# Minibinder replacements against a Rhodocyclales protein

The target is a zinc/iron-chelating domain-containing protein from Rhodocyclales. All structures and binding effects here are computed, not measured at the bench.

Target: MNKQKLRRTPPQELAVAAAGYQREAVIPHCPTCAAPCCKLDKLVLELEWAQLKGLWQLEESRKAFDKRLATGRGPIEIRPANGLYYAHSKPCPAFDAACGCTVYTTPLKPVGCSDFPVYENEGEIMADLRCEAVDLEALKAALTRDLGPDTRIKQSADRDFPFLVTLSVQR

Starting design: MTEEQKKELLDIIRSLLKKGASDWDIFNAILDFAERYGNPEILPKLGTPFNMSNSLYKLVRELR

Structure prediction before any mutation:
């Protein structure tokens, strides 16, 4: 057994494991988080019209709303770009101080919220340390539990993003 | 983009990251850069479907 070929863990298995960690360790913490990310003081939400309309409870057409933004009469926390909407600097309307994210299990949840703080990217696990619920040793233990005892994890810091950690996961 | 423009953009993003700038501050700097050079190519890269940090990471990875 001196030469064991390591295999990359399939991205789908990594995505399931990341979602499991978020469900078990991250989301339950959000109601008591000292610095909730849904306040959007560090993060920006990337929204399609349907999500924006639902989250902001808009009753108007997209065209009417876009005109309000263009004439300075729309919400200041929403900037349109690339056919999308970017929410920033003010709390997400779905954030509740007592309960956390009120849309976590619903179709209104923005897709980008699934990529924070722990997500699969191109065959690796990314962990964003701006979330206080991320514990890298607990995350590694959860990955080993979910993917098998022979799981090998190599941790790397990102050169440019001081808050990102990459976990290379092989079996 | 030209190689000089890529280097300039990477330097802008790296400087903001070292300062602990928010994703919003970095996004605005990228938009200002794109407007300054008339470069619509960069705006589609920011519109990848996930969170802004993942989009920024992918952009920086391409610029390295």
């Amino acid at each position: 057994m001196n030469k064991q070929k390591l295999r990359r863990t399939p991205p789908q298995e990594l995505a399931v494991a990341a979602a499991g960690y978020q469900r078990e360790a991250v989301i339950p913490h959000c109601p008591t988080c000292a610095a909730p990310c849904c306040k959007l003081d560090k993060l920006v939400l990337e929204l399609e019209w349907a999500q924006l309309k639902g989250l902001w409870q808009l009753e108007e057409s997209r065209k009417a709303f876009d005109k309000r933004l263009a004439t300075g009469r729309g919400p200041i926390e929403i900037r349109p770009a690339n056919g999308l909407y970017y929410a920033h600097s003010k709390p997400c309307p779905a954030f509740d101080a007592a309960c956390g994210c009120t849309v976590y299990t619903t179709p209104l949840k923005p897709v980008g919220c699934s990529d924070f703080p722990v997500y699969e990217n191109e065959g690796e696990i990314m962990a964003d340390l701006r979330c206080e619920a991320v514990d890298l040793e607990a995350l590694k233990a959860a990955l080993t539990r979910d993917l098998g005892p022979d799981t090998r994890i190599k941790q790397s810091a990102d050169r440019d993003f001081p808050f990102l950690v990459t976990l290379s996961v092989q079996r | 983009m030209t190689e000089e423009q890529k280097k300039e953009l990477l330097d802008i993003i790296r400087s903001l990251l070292k300062k602990g700038a928010s994703d919003w501050d970095i996004f605005n700097a990228i938009l200002d850069f794109a407007e300054r050079y008339g470069n619509p190519e960069i705006l589609p890269k920011l519109g990848t479907p996930f969170n802004m940090s993942n989009s920024l990471y992918k952009l920086v990875r391409e610029l390295r």

Target residues are marked as such; all others belong to the binder. The starting design has 64 residues and four helices. On helix 2, D23 pairs with target R130, while W24 and F27 cover target V44, R79, Y86 and H88. Helix 4 lays L56, Y57 and V60 against target F161, which L17 also reaches from helix 1. Each new design is built from and compared with the best so far, the incumbent.

## 1. S22Y+Y57F+V60I

S22 grazes target D41 and K42, Y57 contacts target M126, D158, F161 and L164, and V60 meets target D160 and F161. The design scores below the incumbent. Y22 leans on target K42 and I60 keeps valine's partners, but F57 loses target D158. The missing hydroxyl may matter, though no replacement is isolated.

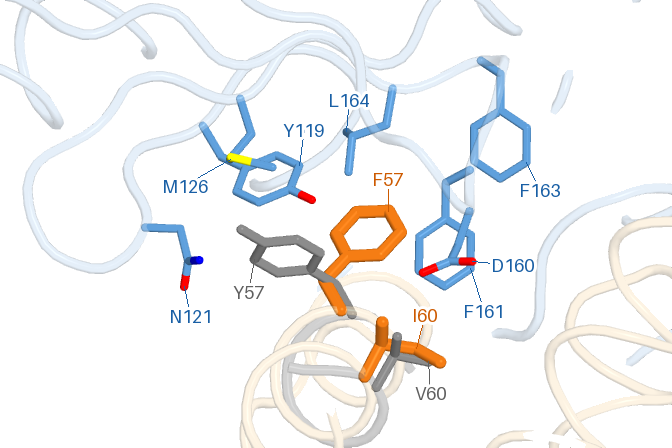
Y57F and V60I, old side chains gray and new ones orange, with target residues including M126, F161 and L164 in blue. These views use one predicted model apiece and draw its polar contacts as dashes; a bond that most other predictions lack is treated as absent in the text.

## 2. K58R

K58, on helix 4, only brushes target N121 and E122. Arginine brings a predicted gain and is carried forward. R58 hydrogen-bonds to target N121, probably helped by its longer reach and extra donors, and N51 gains a bond to the backbone of target G112.

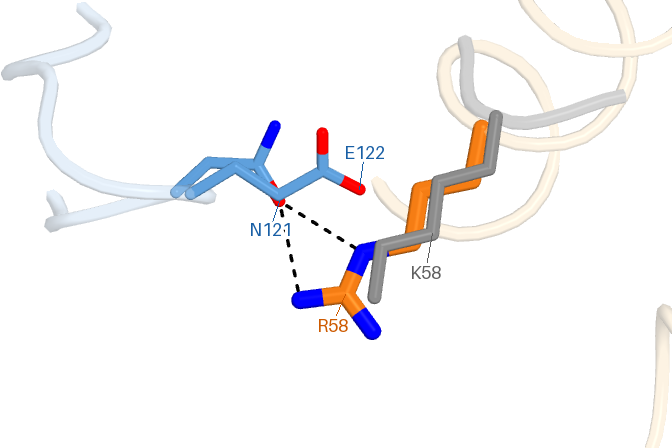
K58R beside target N121 and E122.

## 3. N54D

N54, on helix 4, rests against target Y119. The result is a predicted loss. Although D54 hydrogen-bonds to target Y119 and N121, N51 loses target G112 and L17 loses target F163. A negative charge near target D115 may cost more than the new bonds return.

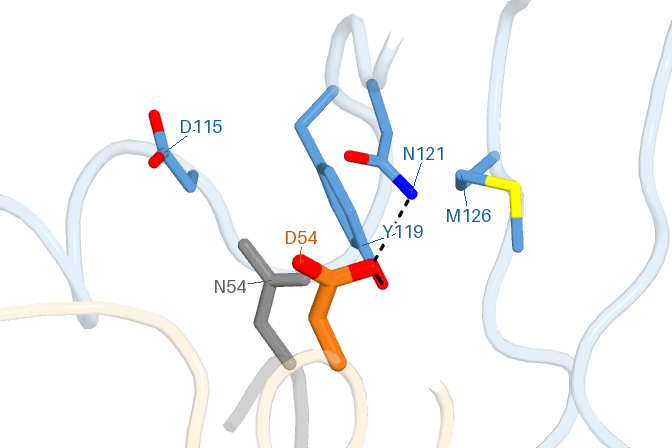
N54D with target D115, Y119 and N121.

## 4. G47R

Loop residue G47 has marginal contact with target N82, L84 and Y86. The design scores level with the incumbent and is not kept. R47 lies against target L84, but the backbone bond from L46 to target Y86 disappears, possibly cancelling the benefit.

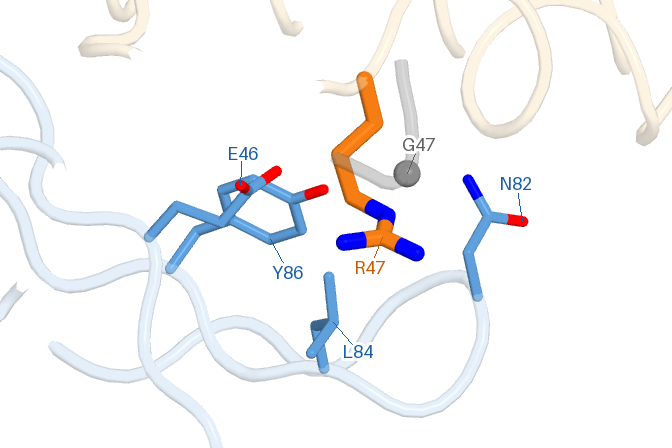
G47R near target N82, L84 and Y86.

## 5. S53I

S53, on helix 4, hydrogen-bonds to target R130. The prediction hardly moves, and serine stays. I53 instead meets target F161 and F163, suggesting an even trade of a polar bond for hydrophobic contact.

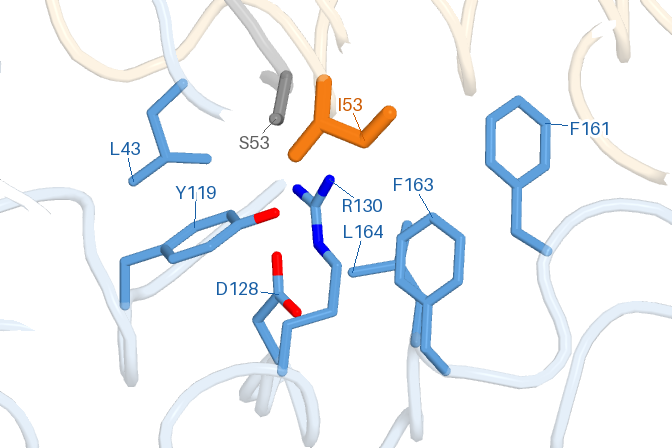
S53I with target R130, F161 and F163.

## 6. R61N

R61, late in helix 4, forms a salt bridge with target E122. The design ties, leaving the incumbent in place. N61 finds no lasting partner, so this bridge seems to contribute little.

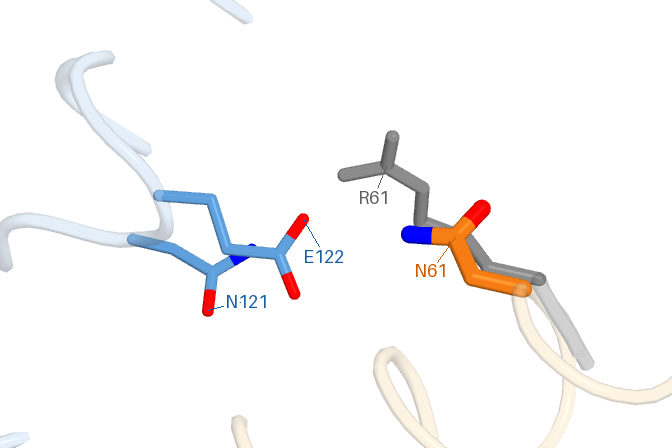
R61N near target N121 and E122.

## 7. T48D

Loop residue T48 skims target E46 and L84. Predicted binding is essentially unchanged, and threonine remains. D48 only grazes target E46, probably too peripheral for its charge to count.

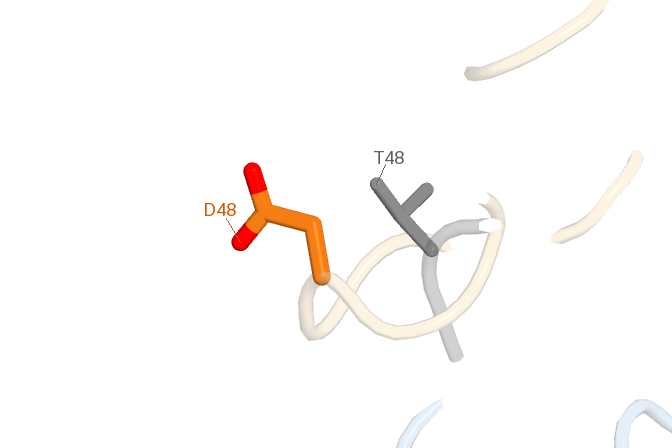
T48D, with no target residue close enough to draw.

## 8. F50L

F50, in the loop before helix 4, makes a backbone hydrogen bond to target E46. Leucine scores about the same and is not adopted. L50 still bonds to target E46 through its backbone, which suggests that the ring adds little.

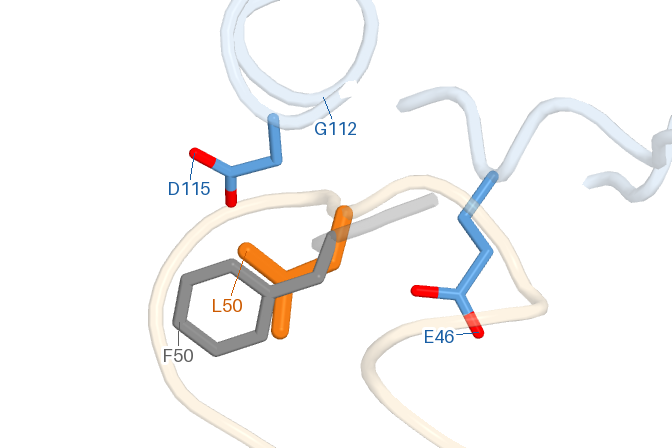
F50L with target E46, G112 and D115.

## 9. R64W

The terminal R64 forms salt bridges with target D158 and D160, close to the like charge of target R159. The predicted loss is large. W64 lies against target R159, but both bridges are gone, as are contacts farther away. This acidic pair apparently needs a positive partner, which an aromatic ring cannot supply.

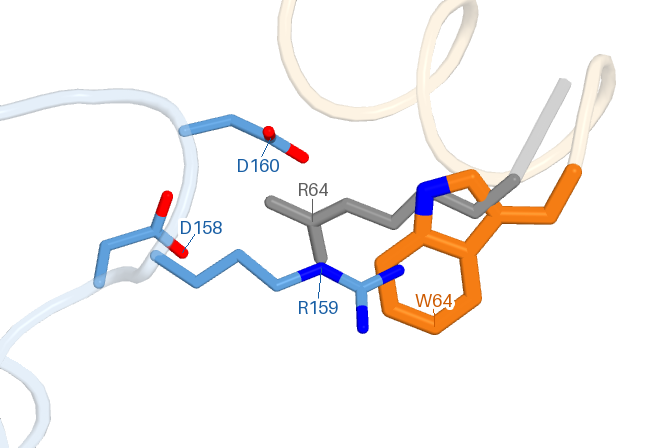
R64W beside target D158, R159 and D160.

## 10. L43I

The binder's L43, on helix 3, contacts target N82. Neither a gain nor a loss is predicted, so leucine stays. I43 makes only faint contact with target N82, implying that snug packing here matters little.

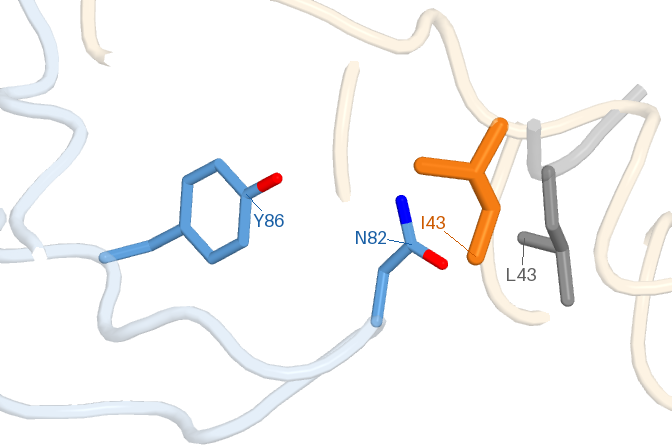
L43I near target N82 and Y86.

## 11. L56I

L56, on helix 4, sits against target F161. This design scores above the incumbent and replaces it. I56 touches the same ring, while N54 gains hydrogen bonds to target Y119 and N121, and S22 settles against target K42. Branching nearer the backbone may subtly reseat the helix.

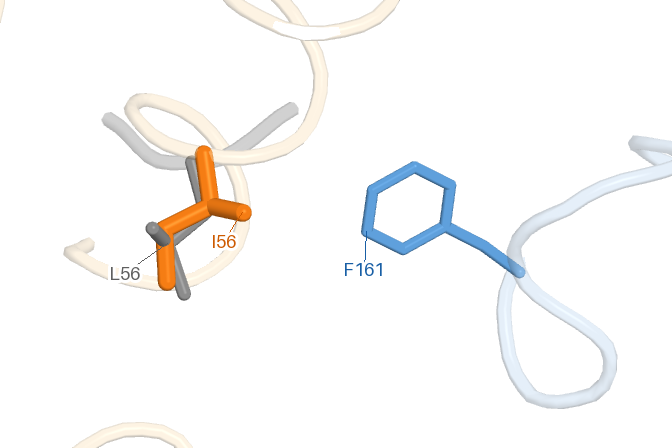
L56I beside target F161.

## 12. F50L+M52L+R64L

F50 now skims target E46, V111, G112 and D115; M52, on helix 4, contacts target V44 and Y86; and R64 bridges target D158 and D160. Together the replacements give a predicted loss. L50 and L52 make backbone bonds to target E46 and V44, respectively, but L64 forms no salt bridge. That lost charge is a plausible cause, given R64W, although M52L is never tested alone.

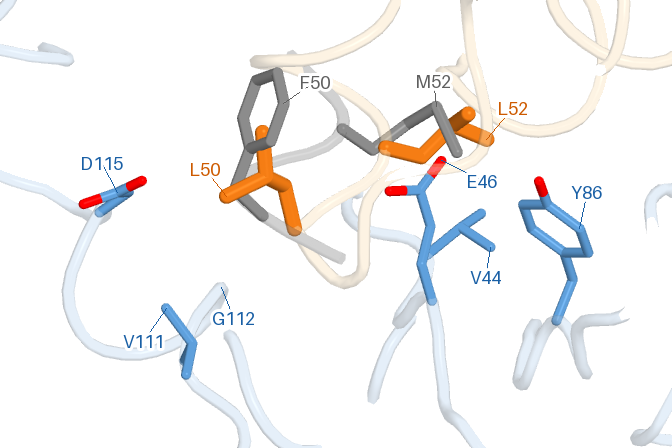
M52L and F50L with target V44, E46 and Y86.

## 13. G47R

With I56 now present, G47 lightly touches target E46, N82, L84 and Y86. The outcome is again a tie, and glycine remains. R47 contacts target N82 and hydrogen-bonds to its backbone, perhaps gaining only enough to pay for ordering a flexible side chain.

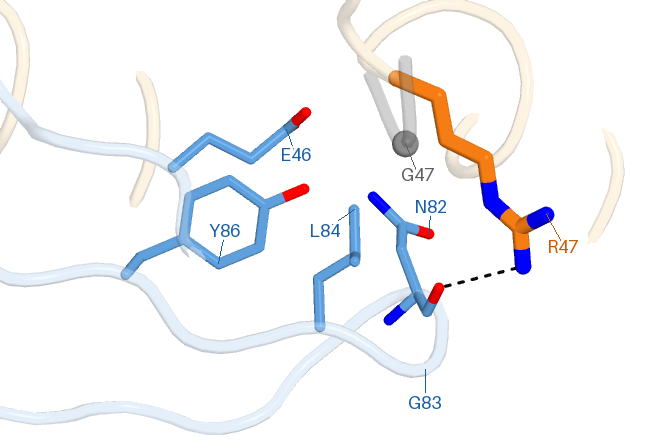
G47R with target N82, G83 and L84.

## 14. L17M+N54Q+R64G

L17 contacts target D160, F161 and F163, N54 bonds to target Y119 and N121, and R64 pairs with target D158 and D160. The design scores far below the incumbent. M17 loses target D160, Q54 loses the hydrogen bonds, and G64 has no stable contact. The bridges from R58 and R61 to target E122 also vanish. Weakened polar pairing along helix 4 probably contributes, but the blame cannot be divided.

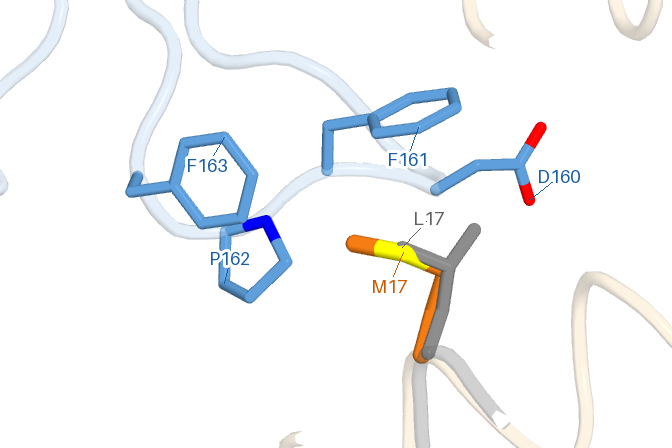
L17M with target D160, F161 and F163.

## 15. D23Y+L43M+N54S

D23 pairs with target R130 and shares a backbone bond with target K42. The binder's L43 brushes target N82, and N54 bonds to target Y119 and N121. A large predicted loss follows. Y23 trades aspartate's contacts for target F161 and F163, M43 remains peripheral, and S54 touches target Y119 without hydrogen bonding. The new aromatic contact seemingly cannot cover the combined polar losses.

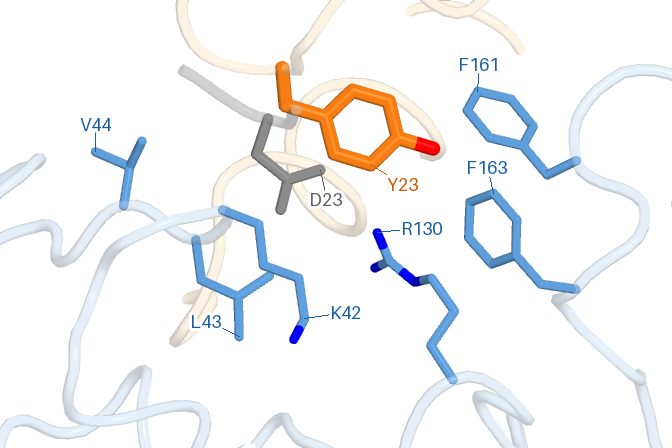
D23Y among target K42, R130, F161 and F163.

## 16. P44E+G47R+F50K

P44, on helix 3, has no persistent target contact. G47 lies loosely by target N82 and L84, and F50 by target G112 and D115. The combination yields a predicted gain and becomes the incumbent. E44 grazes target N82, and R47 rests on target N82 and L84. K50 forms a salt bridge with target E120, bonds to the backbones of target G112 and E120, and touches target D115. Lysine plausibly suits this acidic patch, but no design separates its effect from the others.

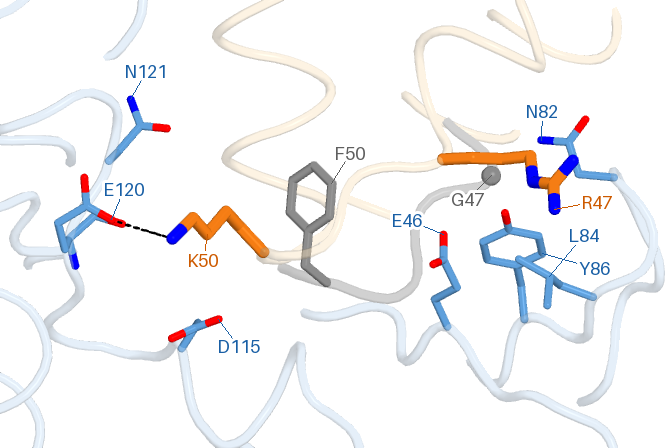
F50K and G47R with target N82, L84, D115 and E120.

## 17. W24H+R47T+N51H

W24 contacts target V44, R79 and H88, and R47 meets target N82 and L84. Loop residue N51 touches target G112 and Y119 and bonds to the backbone of target D115. The design scores on a par with the incumbent and is set aside. H24 bonds to target H88, T47 bonds to target N82, and H51 reaches target L43 and F116. K50 loses its bonds to the target backbone, which may offset these additions.

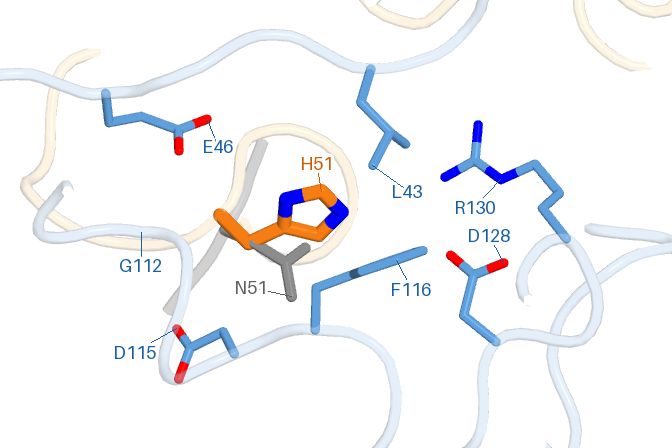
N51H among target L43, G112, D115 and F116.

## 18. K19A

K19, on helix 1, makes no sustained contact with the target. The prediction is flat, and lysine stays. A19 has no partner either, as expected for a position outside the interface.

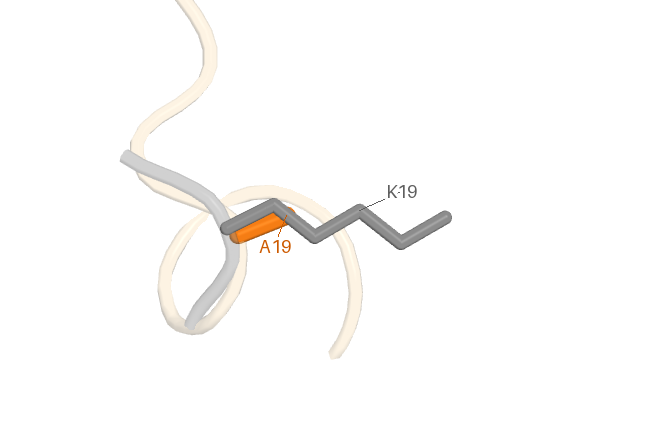
K19A, with no target residue near enough to show.

## The final design

The best design is number 16, carrying P44E+G47R+F50K+L56I+K58R. It scores far above the starting design, and its interface is predicted with confidence.

Final sequence: MTEEQKKELLDIIRSLLKKGASDWDIFNAILDFAERYGNPEILEKLRTPKNMSNSIYRLVRELR

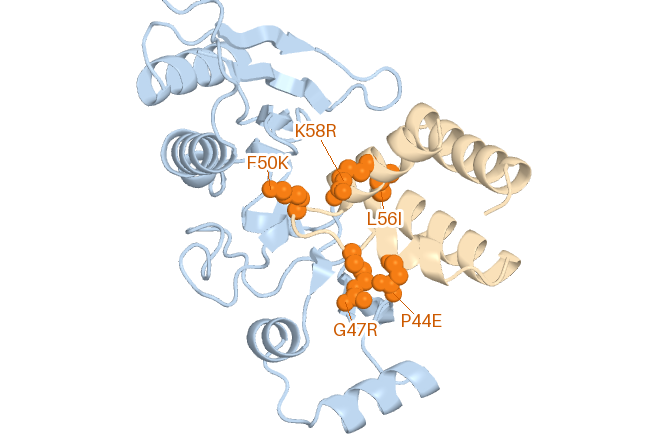
The final complex, with the target pale blue, the binder pale orange and side chains that differ from the start as orange spheres.

## What this target wants

The predictions favor a hydrophobic center bordered by matched charges. L17, I56, Y57 and V60 surround target F161, with isoleucine preferred over leucine at 56. W24, F27 and M52 cover a second patch around target V44 and Y86.

Positive side chains are favored facing the target's acidic groups. The clearest cases are R64, at target D158 and D160, and R58, beside target E122. K50 at target E120 is supported only in combination with E44 and R47, while R61 appears dispensable. The predictions also favor neutral asparagine at 54 and, on evidence from combined replacements only, keeping Y57 and the D23 bridge to target R130.

They disfavor removing the charge at 64 or adding a negative one at 54. The single replacements tried at 19, 43, 47, 48 and 53 make little difference, even where they add contacts, so a new contact is best weighed against what the rest of the interface gives up.